The target is a filamentous hemagglutinin N-terminal domain-containing protein from Campylobacter jejuni.

Target sequence: MLYQVGGGKFTHGTSGTIHTSGNTVTITGKGQNHVIQWGGGFNIAQGESVNFTTSGKNYLNIAYQKDASKINGALNGGNNNIFLVNPMGVLIGKTGTITAGKFVASTTPLNDENVKTFFKARS

Starting minibinder sequence: MPSKYRIEVYDAKTNRLLKEEIVTASKIKLTLKKEGLARIETDDQVITLKEKDKPWYVIIERID

Backbone model:
Amino acid sequence: MLYQVGGGKFTHGTSGTIHTSGNTVTITGKGQNHVIQWGGGFNIAQGESVNFTTSGKNYLNIAYQKDASKINGALNGGNNNIFLVNPMGVLIGKTGTITAGKFVASTTPLNDENVKTFFKARS
Amino acid sequence: MPSKYRIEVYDAKTNRLLKEEIVTASKIKLTLKKEGLARIETDDQVITLKEKDKPWYVIIERID
């Protein structure tokens, strides 16, 4: 499948914007902590980029998809903390790059109560 | 241009830290799978934990 991140929606009372232009997705959260559910999946192909435009904020990306998330392009998180949850897995390939303060990958499904724990599991 | 990273692997069910390494790397390859594999590969080090169907989470933090 030719894929980038898809179908993203801020949930759990968080808000922001997600804008797609060409091969680039730009994400701007309005608060400090954000939960984004990616109904179309979270994958970044070579030549694609996902950019978090804020500074020092937390983004929990939830991608319940039938295959592991594949990061073969650029995840540009700046100094934000970027979490990716996919129960099928997370793969950073040789062509993938991740820039972030912290990057957290998990196969644990989350509920509302576990989201708080994930943000605390940081360091 | 290598950077210095702290890599931590946790048991996602218990939140227990199971492995911690500080590495210098230009690239980090991650394989985290439903089947219970957590594998992090750098230029000169490979971290592997495997336990059937075990849920892991991995923290990669740049520290330099």

All structures, and all verdicts on whether binding rises, falls or holds, are computed rather than measured.

Does I28W/I59W help or hurt binding relative to the template, the best design so far, which here is the starting binder?

Prediction: It hurts greatly. Binder loop residue I28 only grazes target I92, whereas W28 lies against target I92, I98 and F103. Binder W59 keeps the isoleucine's contacts with target K102 and V104 and adds R122, but binder K34 loses its backbone hydrogen bond to target M88. The tryptophans may be too bulky, though the contacts do not explain so large a drop.

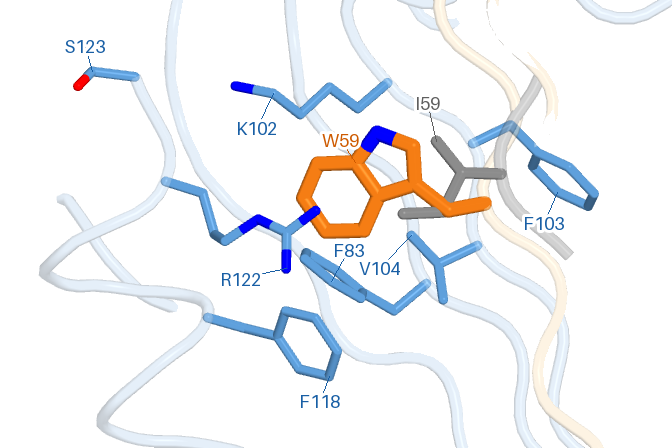
I59W near target K102, V104 and R122, with the old side chain gray, the new one orange and target residues blue. The close-ups each come from a single predicted structure, whose polar contacts are dashed; only those that persist from model to model count as bonds in the text.

How would Y10L/L32M change the interaction with the target?

Prediction: It would weaken it sharply. Binder position 10 makes no lasting contact either way. Like the leucine, binder M32 pairs with the backbone of target V90 and rests against A105, S106 and T107. However, binder K34 and W56 lose their hydrogen bonds to target M88 and T107, perhaps because the binder sits slightly differently.

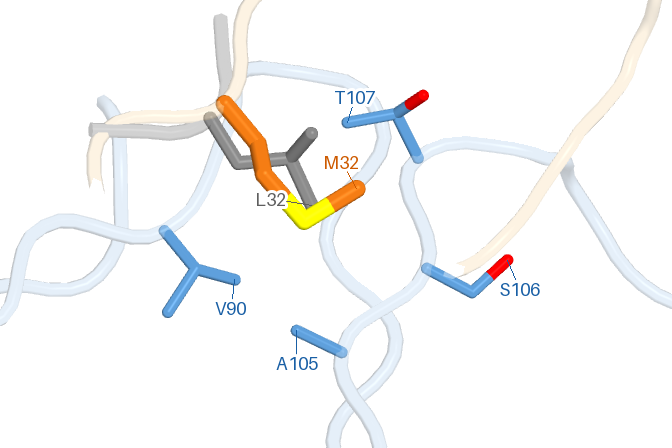
L32M beside target V90, A105, S106 and T107.

Is E8K/I28R/E61I expected to enhance or reduce affinity?

Prediction: It is expected to reduce it severely, and no reliable complex emerges. In the template, binder E8 has no stable contact, I28 brushes target I92, and E61 lies against target K102. All three mutations make the binder more positive, which may suit a surface bearing target K94 and K102 poorly.

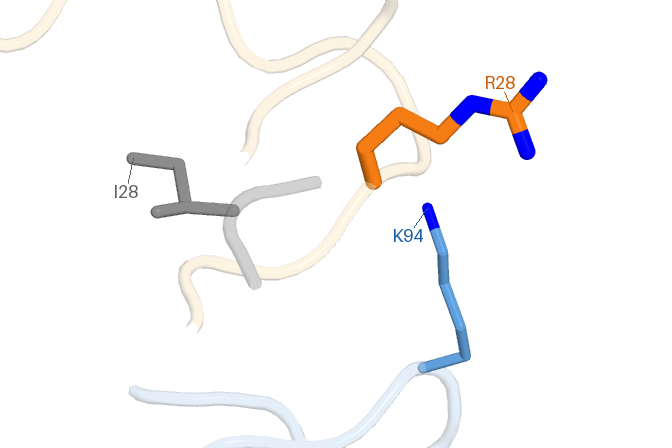
I28R near target K94, with the mutant overlaid on the template's pose.

Does L30A/E61S disrupt association with the target?

Prediction: Yes, severely, leaving the binder's placement uncertain. Binder L30, in strand 3, pairs with the backbone of target I92 and nestles against that residue. Alanine would cover much less of this hydrophobic patch, but binder E61, the neighbor of target K102, changes too, so the blame cannot be divided.

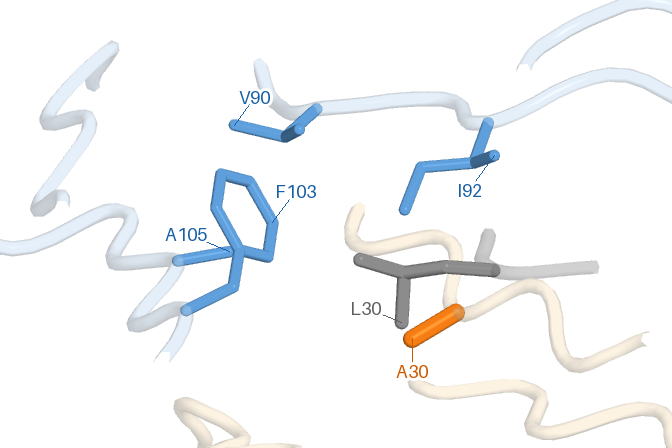
L30A superimposed on the template's pose, among target V90, I92, F103 and A105.

Is the Y10F/L30A/E61Q mutant a worse binder than the template?

Prediction: Yes, far worse, with no dependable binding mode. Binder Y10 has no regular target partner, and glutamine preserves the size of binder E61 beside target K102 while removing its charge. With these milder companions, suspicion grows that shortening binder L30 against target I92 is costly.

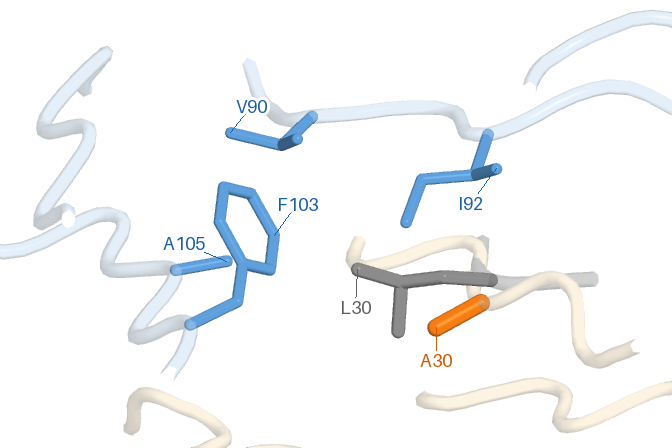
L30A near target V90, I92, F103 and A105, with this mutant placed in the template's pose.

Quick check on L30K/L32N: gain, loss or wash?

Prediction: A heavy loss, and the binder cannot be placed with confidence. In the template, these strand 3 leucines cover target I92 and the stretch from A105 to T107. Charged or polar replacements would probably give up water there for little in return.

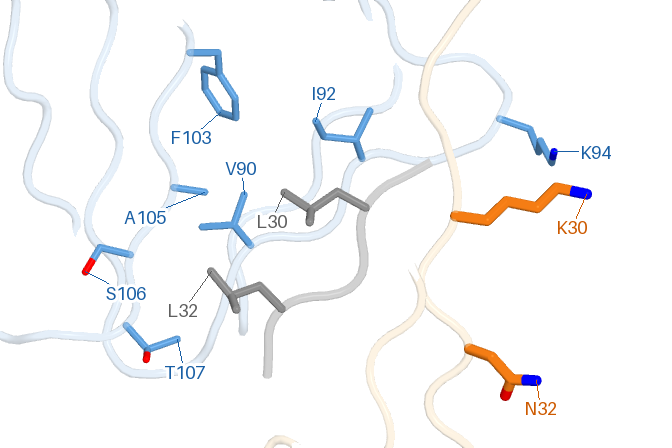
L30K/L32N overlaid on the template's pose, near target V90, I92, F103 and A105.

Does T48E/W56L help or hurt binding?

Prediction: Neither, so the template stays. Binder position 48 has no sustained contact before or after. Binder W56 hydrogen-bonds through its backbone to target T107, while L56 only skims target S106 and T107. The backbone bond from binder K34 to target M88 also goes, suggesting that these bonds and the tryptophan ring are dispensable.

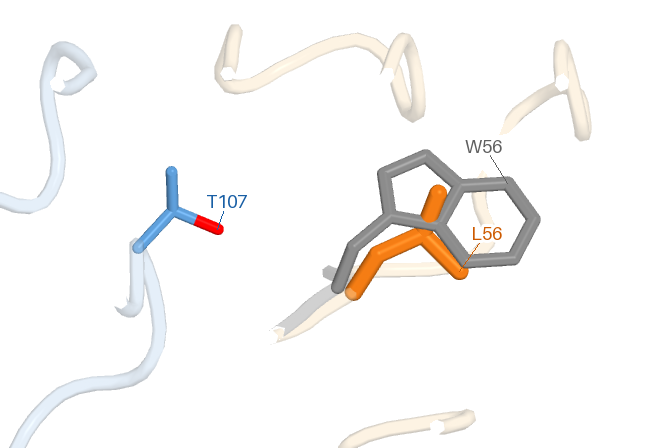
W56L next to target T107.

How would A12Y/L30F/E61L change the interaction?

Prediction: It would weaken it greatly, leaving no trustworthy arrangement. In the template, binder A12 grazes target T108, L30 meets target I92, and E61 meets target K102. Phenylalanine keeps position 30 hydrophobic, so shape may matter there as well, though either accompanying mutation could be responsible.

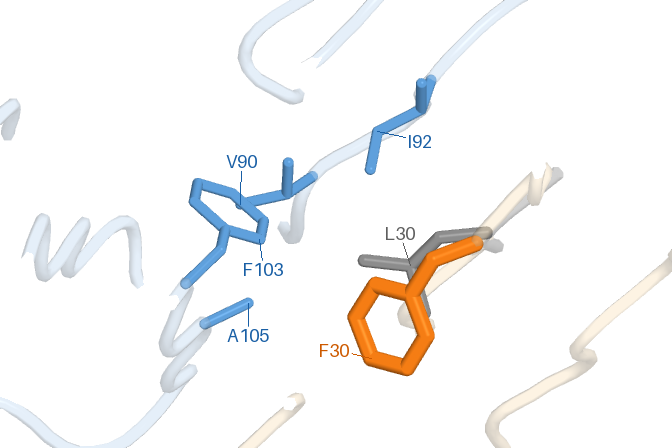
L30F among target V90, I92, F103 and A105.

Is K34L/Y57N expected to raise or lower affinity?

Prediction: It is expected to lower it substantially. Binder L34 still touches target M88 but lacks the lysine's backbone bond. In strand 6, binder N57 hydrogen-bonds to target S106 where the tyrosine rested against it. Contacts from binder L32 to target S106 and binder E61 to target K102 disappear. The new bond may be a poor trade for the lost packing.

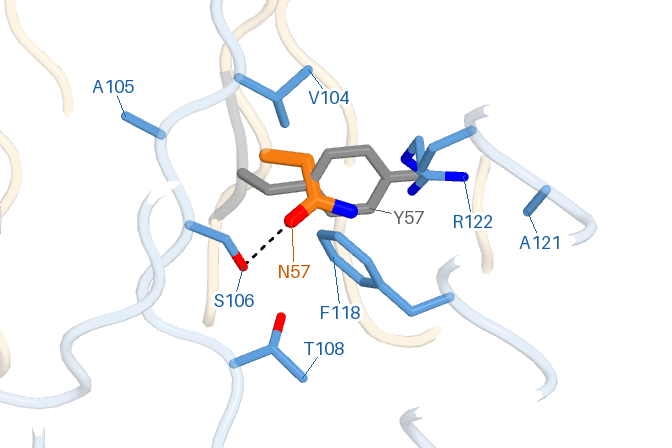
Y57N near target V104, S106 and R122.

Does L30A/K34M/E61W disrupt association?

Prediction: Yes, drastically, and no clear pose is found. The mutations alter the binder's contacts with target I92, M88 and K102, respectively. L30A has now fared poorly with serine, glutamine and tryptophan at binder position 61, which fits a need for the leucine without isolating it.

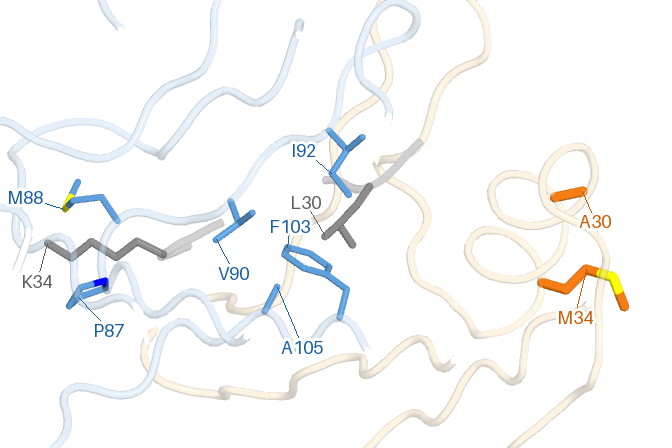
L30A/K34M laid over the template's pose, near target M88, V90, I92 and F103.

Does the K34H/I60L mutant bind worse than the template?

Prediction: Yes, it binds worse. Binder H34 stays against target M88 without the backbone bond. Binder L60 retains the backbone pairing with target F103 and adds packing against it. The contacts leave the decline unexplained, since T48E/W56L loses the same M88 bond at no evident cost.

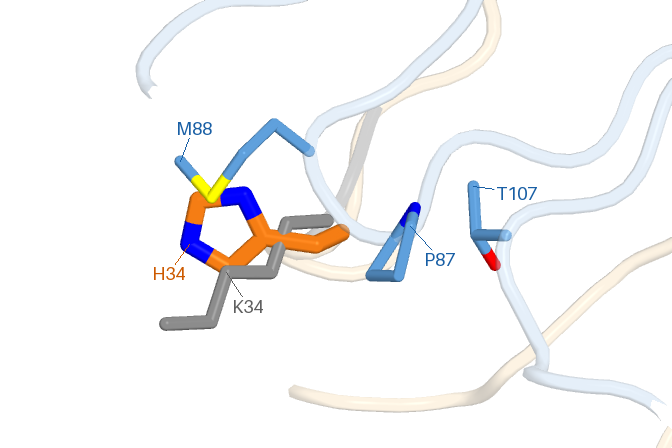
K34H beside target P87, M88 and T107.

Is Y10F/P55E/I59A a gain, a loss or a wash?

Prediction: A wash, and the template is unchanged. Binder position 10 still lacks a steady partner, and E55, like the proline, only brushes target T108. Binder A59 keeps contact with target K102 but gives up V104, and backbone bonds to target K94, M88 and T107 go. Possibly in compensation, binder Y57 reaches target V104 and binder E8 forms a salt bridge with target K102.

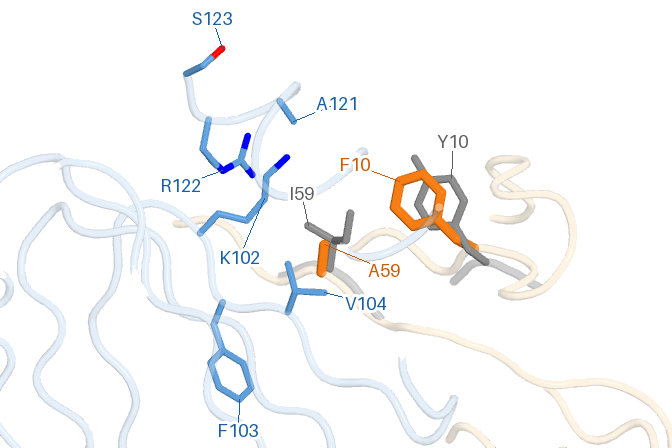
Y10F/I59A with target K102, V104 and R122.

Does K29Q/P55R help or hurt binding?

Prediction: It helps, and this mutant becomes the template. Binder K29 merely grazes target I92, whereas Q29 settles against target G93 and K94, where a neutral amide may avoid repulsion between lysines. In a binder loop, R55 replaces the proline's faint contacts with a hydrogen bond to the backbone of target T107. Either mutation could drive the predicted gain, which comes despite binder K34 and W56 losing their hydrogen bonds to target M88 and T107.

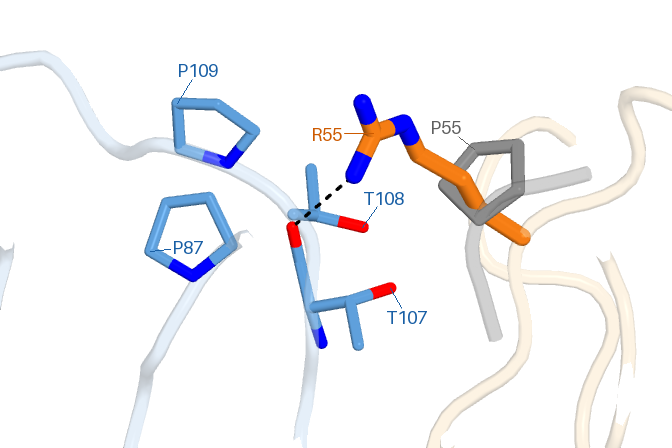
P55R near target P87, T107, T108 and P109.

How would Y57F/I60T change the new template's interaction with the target?

Prediction: It would weaken it. Binder F57 still lies against target S106 and R122 but, lacking the tyrosine's hydroxyl, loses the hydrogen bond to R122. Binder T60 preserves the backbone pairing with target F103 but is more polar than isoleucine. Either change may outweigh new contacts from binder R55 to target P87 and P109, and from binder W56 to target T107.

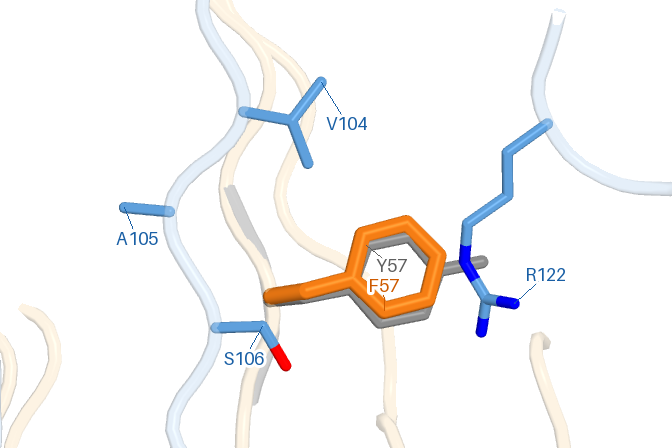
Y57F beside target V104, A105, S106 and R122.

Is N15D/T31I/K33T expected to enhance or reduce affinity?

Prediction: It is expected to enhance it, and all three mutations join the template. Binder D15 turns the asparagine's hydrogen bond with target R122 into a salt bridge. Binder I31 meets target L91 as the threonine did, with a more hydrophobic side chain, while position 33 remains marginal near target G89 and T107. Binder R55 adds a bond to the backbone of target P87, though binder L32 loses packing against target V90. Better charge and hydrophobic matching are plausible causes, neither tested alone.

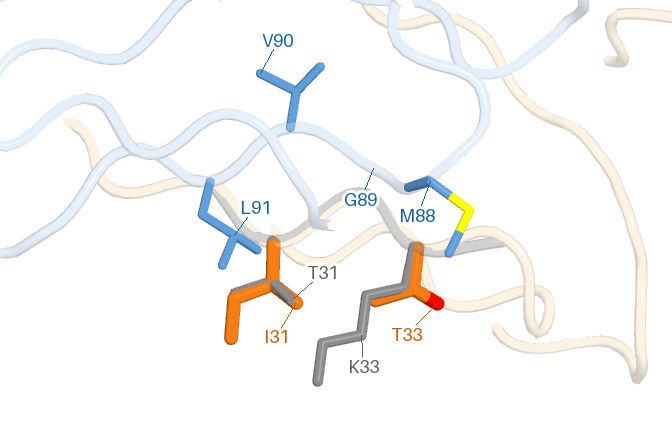
T31I/K33T alongside target M88, G89, V90 and L91.

Does L32Y/R55L disrupt association?

Prediction: Yes, severely, and the binder adopts a different pose. Binder Y32 leaves the leucine's place by target V90 and A105 to T107, instead touching target I98 and F103 and pairing with the F103 backbone. Binder L55 loses the arginine's bonds to target P87 and T107 and finds no stable partner. The ring may not fit the original site, and a leucine side chain cannot donate hydrogen bonds.

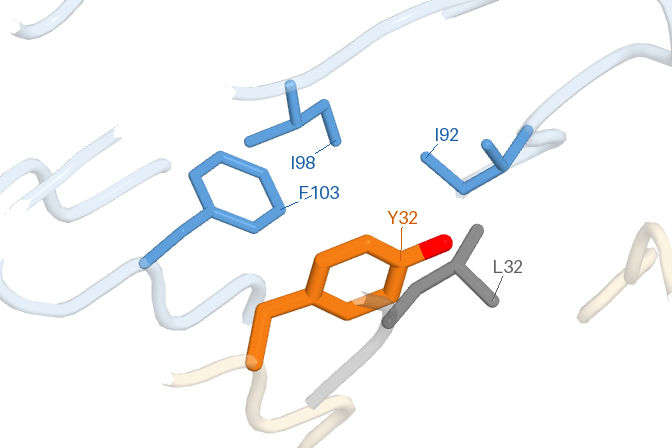
L32Y near target I92, I98 and F103, with the old binder overlaid on the new pose.

Is the Q29R/L30Y mutant a worse binder than the template?

Prediction: Yes, far worse, with no credible placement. In the template, binder Q29 hydrogen-bonds to the backbone of target K94, and binder L30 sits against target V90 and I92. Arginine returns a positive charge to the vicinity of target K94, and tyrosine may be too large or polar for the leucine's site.

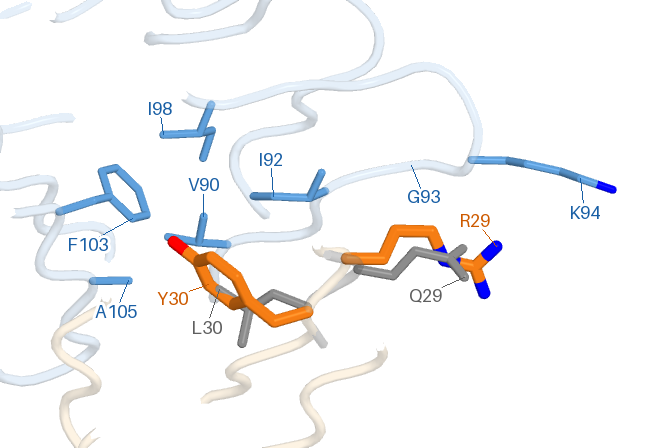
Q29R/L30Y among target V90, I92, K94 and F103.

The best design carries N15D/K29Q/T31I/K33T/P55R and is predicted to bind far better than the starting binder, with a confidently modelled interface.

Final sequence: MPSKYRIEVYDAKTDRLLKEEIVTASKIQLILTKEGLARIETDDQVITLKEKDKRWYVIIERID

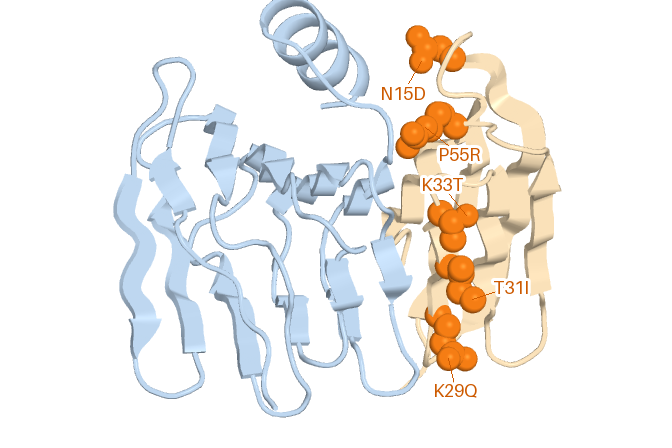
The final complex, with the target pale blue, the binder pale orange and side chains that differ from the start as orange spheres.

What does this target want from a binder?

The predictions favor strands that pair with the target's backbone: binder L30 and L32 with target I92 and V90, and binder V58, I60 and R62 with target A105, F103 and G101. Leucine is preferred at binder positions 30 and 32. Every mutant replacing either fares far worse, although each carries other mutations too. Binder I31 and I59 add hydrophobic cover over target L91 and V104, with alanine tolerated at 59 in one combination.

Around this core, the predictions favor matched polar groups on the binder: an acid at 15 and a tyrosine at 57 for target R122, a neutral amide at 29 beside target K94, and an arginine at 55 for the backbone of target P87 and T107. These preferences are all inferred from combined mutations. The predictions argue against small, polar or aromatic replacements for the core leucines, extra positive charge near target K94, and bulk added simply to make more contacts.